# A minibinder for an FtsK gamma domain

A tyrosine at the start of a helix marked this site on an FtsK gamma domain-containing protein from Betaproteobacteria. An 87-residue minibinder was modelled against it. All structures and binding effects described here were predicted by computation, and none was measured in a laboratory.

Target sequence: MIRGHDIDESIKGSRLDPLYQEARDLVLKGRHASISMVQRHLRIGYNHAARLLEAMEGDILGPQNASGVRQFLSTVTPPAAADRRTS

Starting binder sequence: SEEEDYTEDEILDILDNGATLIKKGKFTPEMVKKIAKLLGLDVDKVKKAADKVLKAVKNGDDDEESDEIFDNFKKDILEEVKKKKKG

Predicted starting complex, target first:
């Protein structure tokens, strides 16, 4: 039941991957960059999920730290209700 | 959601992050120790599991073969965590 076999290898796991947006939305909704979460929800293999998360670096995630954790980019974090009222 | 203990999803995240560092050649003995301490496991058990992943990466296994190795890494560590909590 693994999806993604029909995805062109040249774009598989990249930002051009048809599954990229779905993976990105899962990560944003969960506030959590989890390979296993993406694997489970999209029903894709480990390496495919890992590549999709890596592709999110510079989009919604920062680079891996020494523990392998990626933080959300501050530019992607919704403004803390700043759009509610401005001068 | 149980206080004090990592959930299965949190454990999987820790292991996924570690595995991606192994793939990038950033595997360190200190990361193995940190994972073992974090999960309450014997360092040797974590190291043995990580060495299987490292060997697959160095052999250049394709994504389909290495997917199984990564999935087994996570499964094996989760089983050890469950045994440790009841032992």
């Amino acid at each position: 039941m693994i999806r993604g076999h029909d995805i062109d290898e040249s774009i598989k796991g990249s930002r051009l991957d048809p599954l990229y947006q779905e993976a990105r939305d899962l990560v944003l909704k969960g506030r959590h960059a989890s390979i296993s979460m993406v694997q489970r929800h999209l029903r894709i293999g480990y390496n495919h999920a890992a590549r999709l998360l890596e592709a999110m670096e510079g989009d919604i995630l920062g680079p891996q730290n020494a523990s392998g954790v990626r933080q959300f980019l501050s530019t992607v974090t919704p403004p803390a209700a700043a759009d509610r009222r401005t001068s | 959601s149980e206080e004090e203990d990592y959930t299965e999803d949190e454990i999987l995240d820790i292991l996924d992050n570690g595995a991606t560092l192994i793939k990038k050649g950033k595997f360190t003995p200190e990361m193995v120790k940190k994972i073992a301490k974090l999960l309450g496991l014997d360092v040797d058990k974590v190291k043995k599991a990580a060495d299987k992943v490292l060997k697959a990466v160095k052999n250049g296994d394709d994504d389909e073969e290495s997917d199984e190795i990564f999935d087994n890494f996570k499964k094996d560590i989760l089983e050890e965590v469950k045994k440790k909590k009841k032992g």

The binder's helices 1 and 4 lay around that tyrosine, target Y46. Each design was built on, and compared with, the best one so far, called the template. Substitutions always refer to the binder.

## The N47 and S36 patches

The first design combined D to P at position 63 with D to E at position 67, both in helix 4, and ranked far worse. Proline gave up the salt bridge to target R51 and the backbone hydrogen bond to target N47. E67 still reached the backbone of target Y46 and N47 but lost the bond to the N47 side chain. Either change could have been responsible.

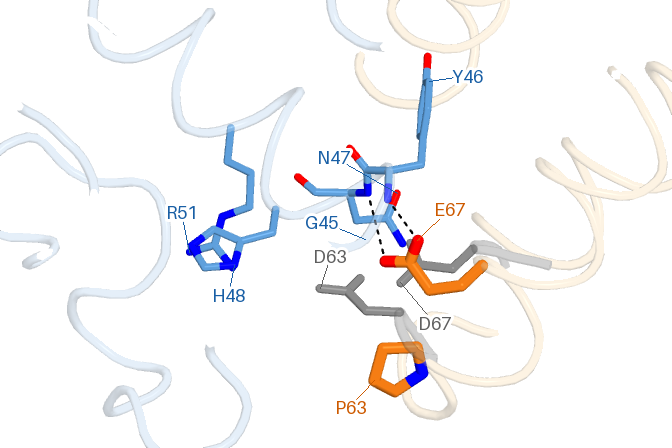
Positions 63 (D to P) and 67 (D to E) near target Y46, N47 and R51, with old side chains gray, new ones orange and target residues blue. Here and below, any dashes link polar atoms that lie close in one sampled model; some don't hold up in repeat predictions, and the text doesn't count them.

In helix 1, L to Q at position 12 with D to V at position 16 was strongly disfavored by the calculation, which could not place the binder reliably. L12 had rested against target S36, while D16 had touched target I35 and hydrogen-bonded to both the backbone and side chain of S36. Valine's side chain cannot form such bonds.

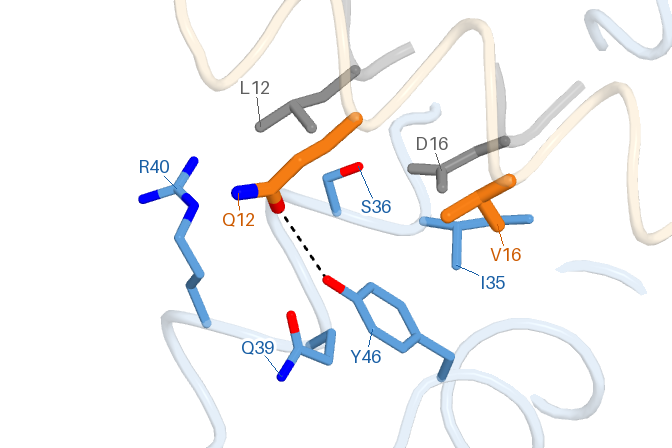
Positions 12 (L to Q) and 16 (D to V) near target I35 and S36.

With D to N at position 16 and A to G at position 19, predicted binding was weaker. N16 touched target I35 and Y46, and its backbone bonded to Y46, but the bonds to target S36 disappeared. Binder D71 and K74 also lost their bonds to target Q39, and K74 its bond to S36. Position 19 only grazed Y46 before and after, so the missing carboxylate was the likelier cause.

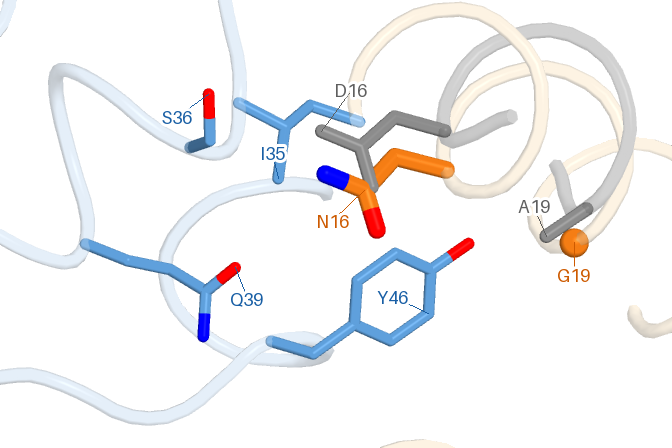
Positions 16 (D to N) and 19 (A to G) near target S36, Q39 and Y46.

Pairing D to Y at position 16 with D to E at position 71 ranked far worse and left the binding mode uncertain. An aromatic ring may have been too large beside target S36, although the helix 4 residue that had bonded to target Q39 was lengthened too.

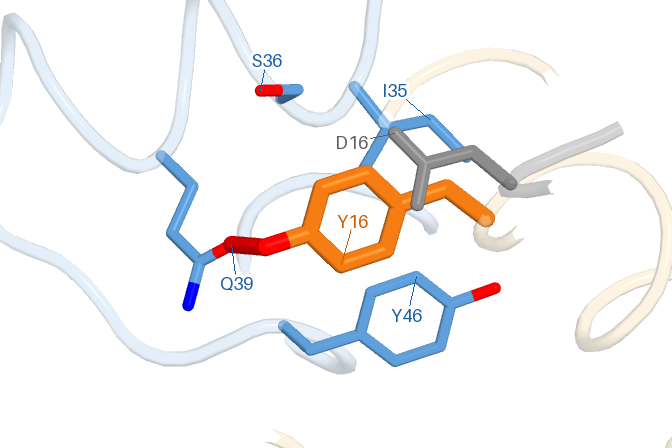
Position 16 (D to Y) near target I35, S36 and Y46.

Predicted binding was much weaker with L to K at position 12 and D to E at position 16. No dependable complex emerged. Keeping the negative charge at 16 was not enough here: glutamate may have overshot target S36, or lysine may have been a poor neighbor for it.

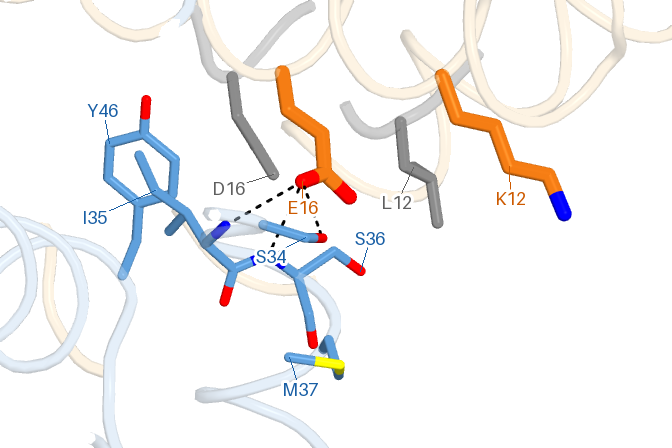
Positions 12 (L to K) and 16 (D to E) near target S34, I35 and S36.

## The R51 edge and the Y46 surface

The calculation disfavored D to W at position 63 with D to T at position 71. Tryptophan spread across target K12, N47, H48 and R51 but could not keep the salt bridge, and threonine only brushed target Q39. The added packing apparently did not repay the lost polar bonds.

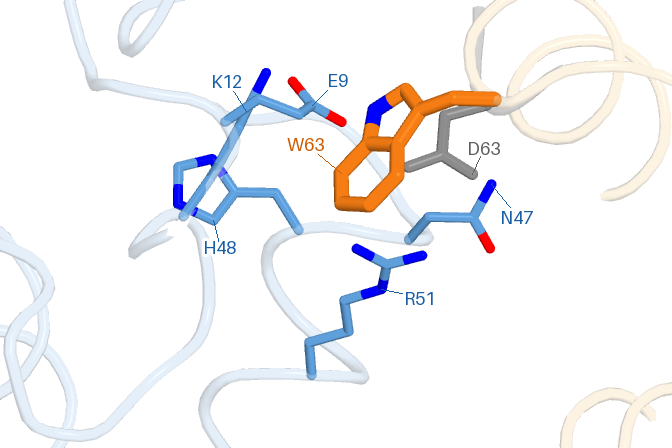
Position 63 (D to W) near target K12, N47, H48 and R51.

A design with D to L at position 16 and T to D at position 20 ranked worse. The binder shifted, leaving L16 against target Y46 and away from S36. D20 found no lasting partner, whereas threonine had bonded to target Q64. The salt bridge from binder D9 to target R40 also broke, suggesting that helix 1 had lost its register.

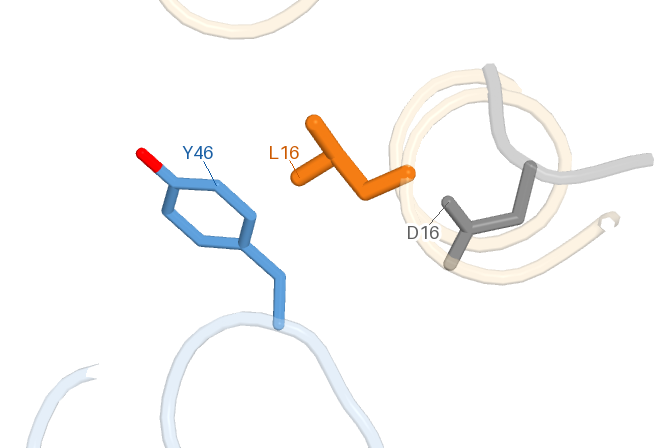
Position 16 (D to L) near target Y46, with the old binder overlaid on the new pose.

For D to W at position 16 with F to L at position 70, predicted binding was far weaker and the placement unreliable. The pair removed both the carboxylate facing target S36 and the helix 4 ring lying against target Y46, so their effects could not be separated.

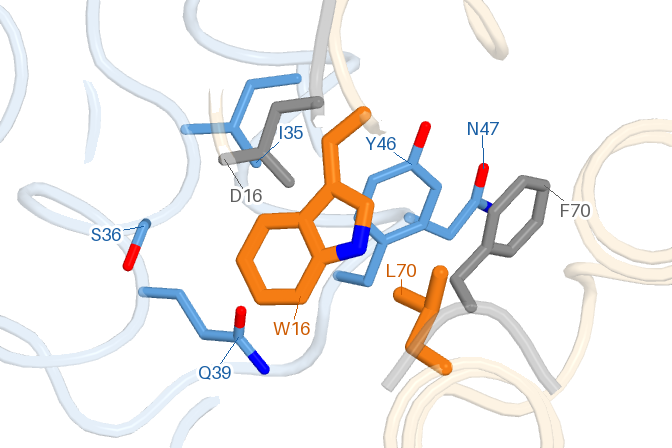
Positions 16 (D to W) and 70 (F to L) near target S36 and Y46.

## Helix 2 and the middle of helix 1

E to A at position 30 with V to L at position 32 ranked better and became the template. Neither helix 2 position held a steady contact with the target before or after, so the contacts did not explain the gain. Alanine and leucine both suit helices and may have steadied the fold.

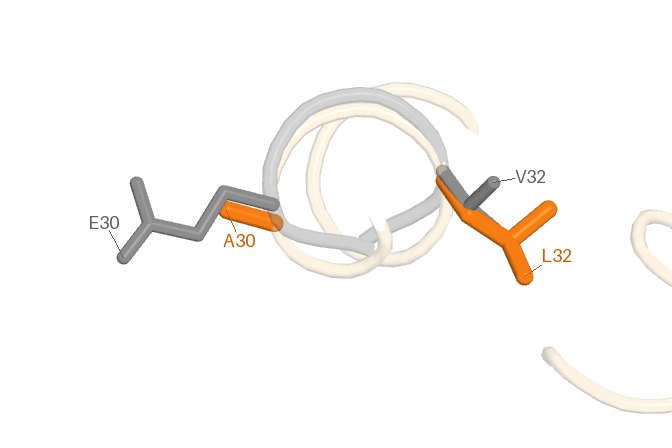
Positions 30 (E to A) and 32 (V to L), with no target residue close enough to show.

On its own, D to G at position 16 was heavily disfavored by the calculation, and no trustworthy complex was found. This isolated the aspartate's importance. Glycine could not crowd the target, so the loss probably came from the missing bonds to target S36, perhaps along with a looser helix.

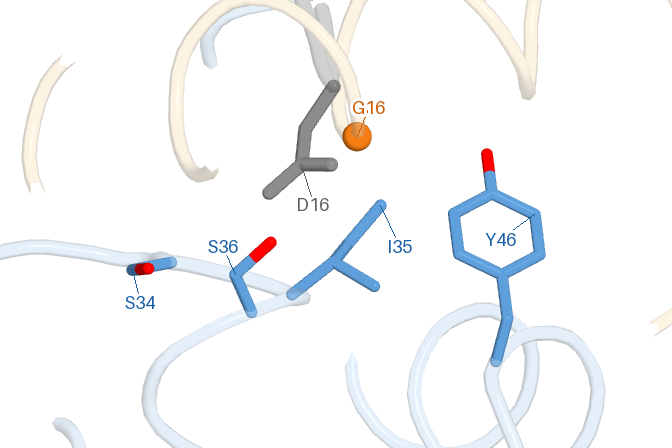
Position 16 (D to G) near target I35, S36 and Y46.

A to D at position 19, also alone, ranked far worse, with no well-defined binding mode. Alanine had sat just within reach of target Y46. A larger, charged group plausibly had neither room nor a partner beside that ring.

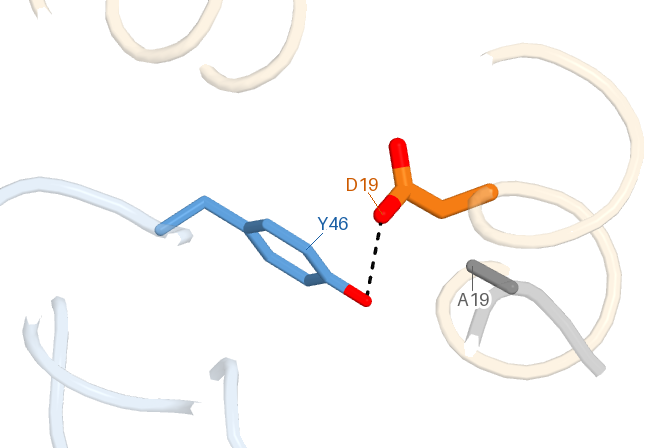
Position 19 (A to D) near target Y46.

Combining L to S at position 12 with D to R at position 16 made predicted binding much weaker and the docking uncertain. Serine offered less surface to target S36. Arginine put a long, positive hydrogen-bond donor where a compact acceptor had met the exposed backbone at the start of a target helix.

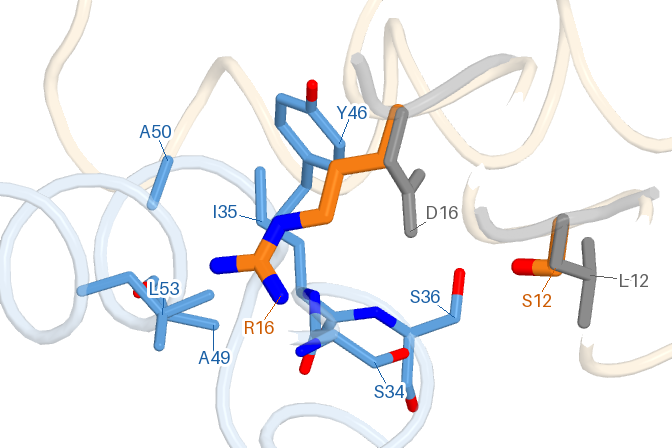
Positions 12 (L to S) and 16 (D to R) near target I35, S36 and Y46, with the variant overlaid on the earlier pose.

## Around Y46 and N47

The calculation favored A to G at position 19 with S to E at position 66, and both were carried forward. E66, in helix 4, bonded to target N47 as serine had. G19 still only grazed target Y46, but binder D16 now packed against that residue, and the backbones of D16 and T20 bonded to it. Binder M31 lost touch with target S67. Glycine may have let helix 1 settle closer, though neither substitution was tested alone.

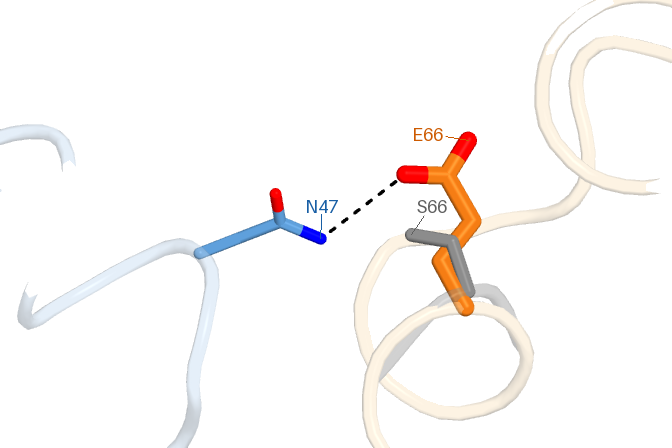
Position 66 (S to E) near target N47.

D to I at position 16 ranked far worse, giving no credible placement. Isoleucine might have suited the neighboring target I35 and Y46, but it could not replace the hydrogen bonds to target S36.

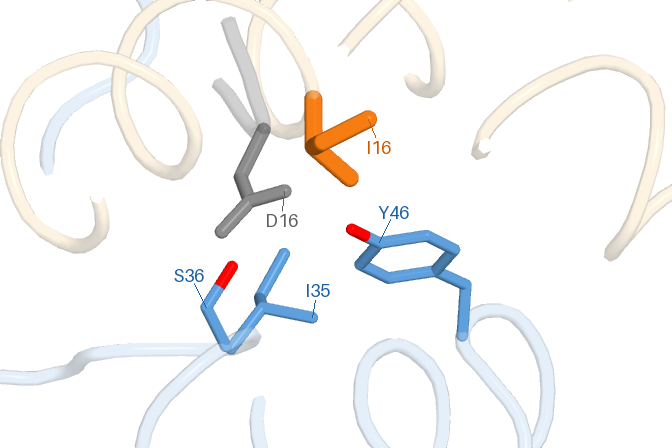
Position 16 (D to I) near target I35, S36 and Y46.

With K to E at position 23 and E to Y at position 66, predicted binding was far weaker and the complex poorly defined. Both original residues had bonded to target N47, from helices 1 and 4 respectively. Reversing the charge at 23 might have eased repulsion from target R51, but the pair disturbed both N47 partners at once.

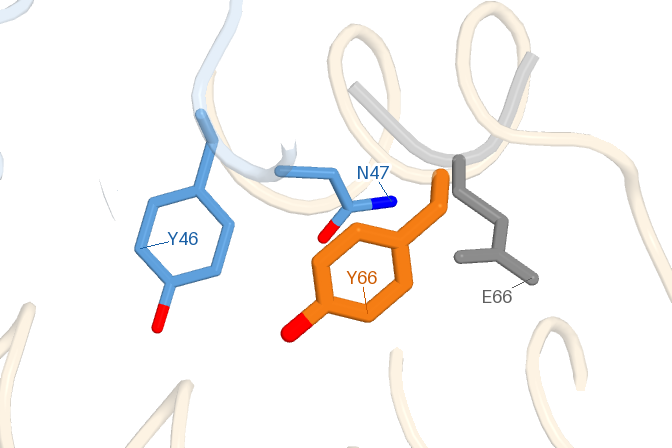
Position 66 (E to Y) near target Y46 and N47.

E to S at position 66 with D to T at position 67 was strongly disfavored. The binder moved: S66 had no stable partner, and T67 lay against target I2, having left the G45 to N47 stretch held by aspartate. Binder K23 also lost its bond to target N47. Since serine had been accommodated at 66 earlier, the loss of D67 was the likelier cause.

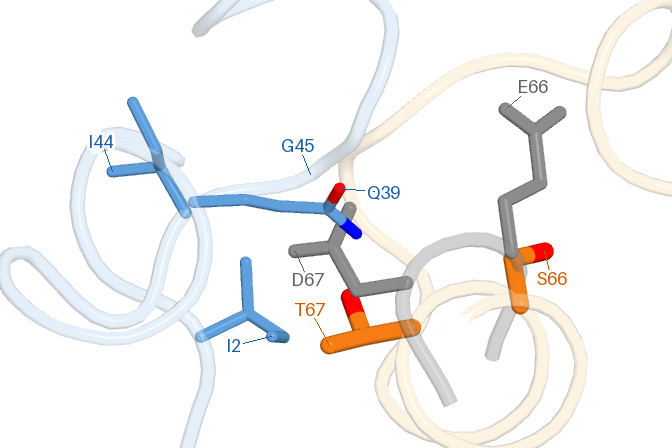
Positions 66 (E to S) and 67 (D to T) near target I2 and G45, with the old binder overlaid on the new pose.

## The R51, Q39 and Q64 contacts

Predicted binding was stronger with D to E at position 63, which gave a new template. Glutamate kept the packing against target N47 and the salt bridge to target R51. Binder E64 gained a hydrogen bond to target H5, while binder D67 lost its bond to the Y46 backbone. The longer side chain may have let helix 4 adjust without releasing R51.

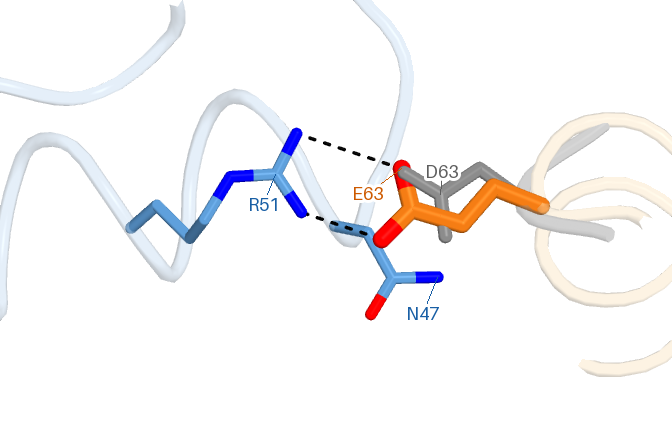
Position 63 (D to E) near target N47 and R51.

The design with E to H at position 63 and K to Q at position 74 ranked far worse and could not be docked with confidence. Histidine lacked the negative charge that had paired with target R51. Glutamine, shorter than lysine and neutral, may not have bridged target S36 and Q39 as K74 had.

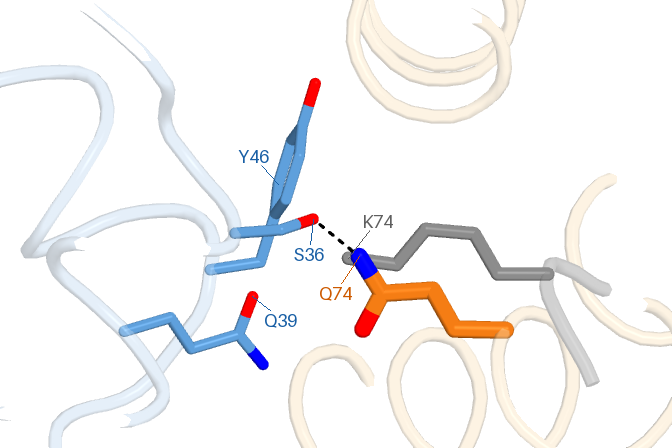
Position 74 (K to Q) near target S36, Q39 and Y46.

T to I at position 20 with F to M at position 70 made predicted binding much weaker. I20 touched target I35 and kept its backbone bond to target Y46, but had no hydroxyl for target Q64. M70 still lay against Y46, without an aromatic ring, and binder E64 lost its bond to target H5. Any of these losses could have contributed.

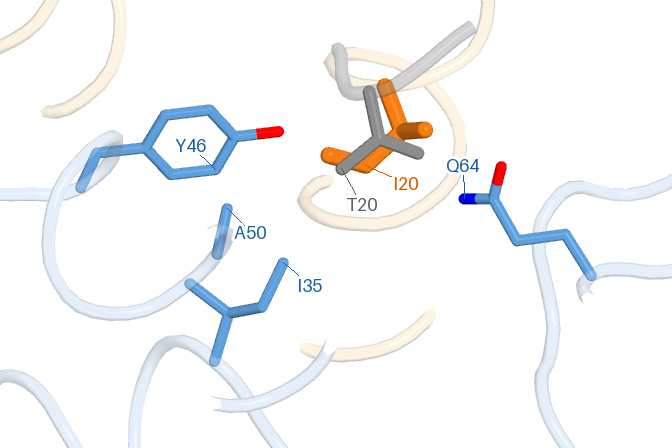
Position 20 (T to I) near target I35, Y46 and Q64.

## The interface as a whole

The best design carried A to G at position 19, E to A at position 30, V to L at position 32, D to E at position 63 and S to E at position 66. It ranked far better than the start, and its interface was predicted with confidence.

Final binder sequence: SEEEDYTEDEILDILDNGGTLIKKGKFTPAMLKKIAKLLGLDVDKVKKAADKVLKAVKNGDDEEEEDEIFDNFKKDILEEVKKKKKG

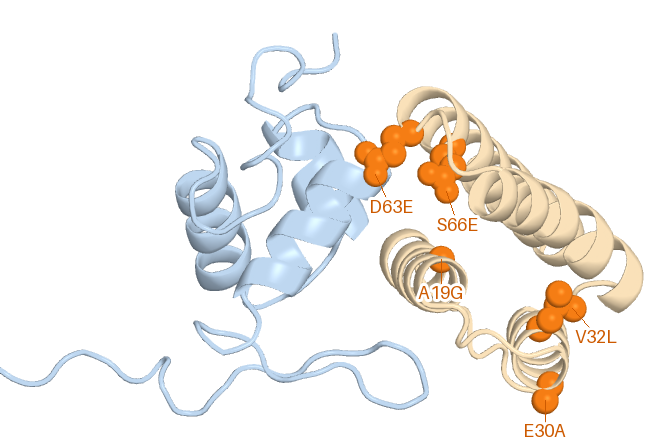
The final complex, with the target pale blue, the binder pale orange and side chains that differ from the start as orange spheres.

Above all, the predictions favored aspartate at binder position 16, a short acceptor for target S36. Every design that replaced it ranked worse. Around target Y46 they favored glycine or alanine at 19 and, on evidence from paired substitutions only, phenylalanine at 70.

Target N47 was best served by polar partners at binder positions 23, 66 and 67, notably D67, and target R51 by an acid at 63, preferably glutamate. The favored designs also kept L12 against target S36, T20 bonded to target Q64, and D71 and K74 bonded to target Q39, though none of these was tested singly. The calculation argued against putting a charge at 19, removing the acid at 63, or trading the hydrogen-bonding side chains for bulky or hydrophobic ones.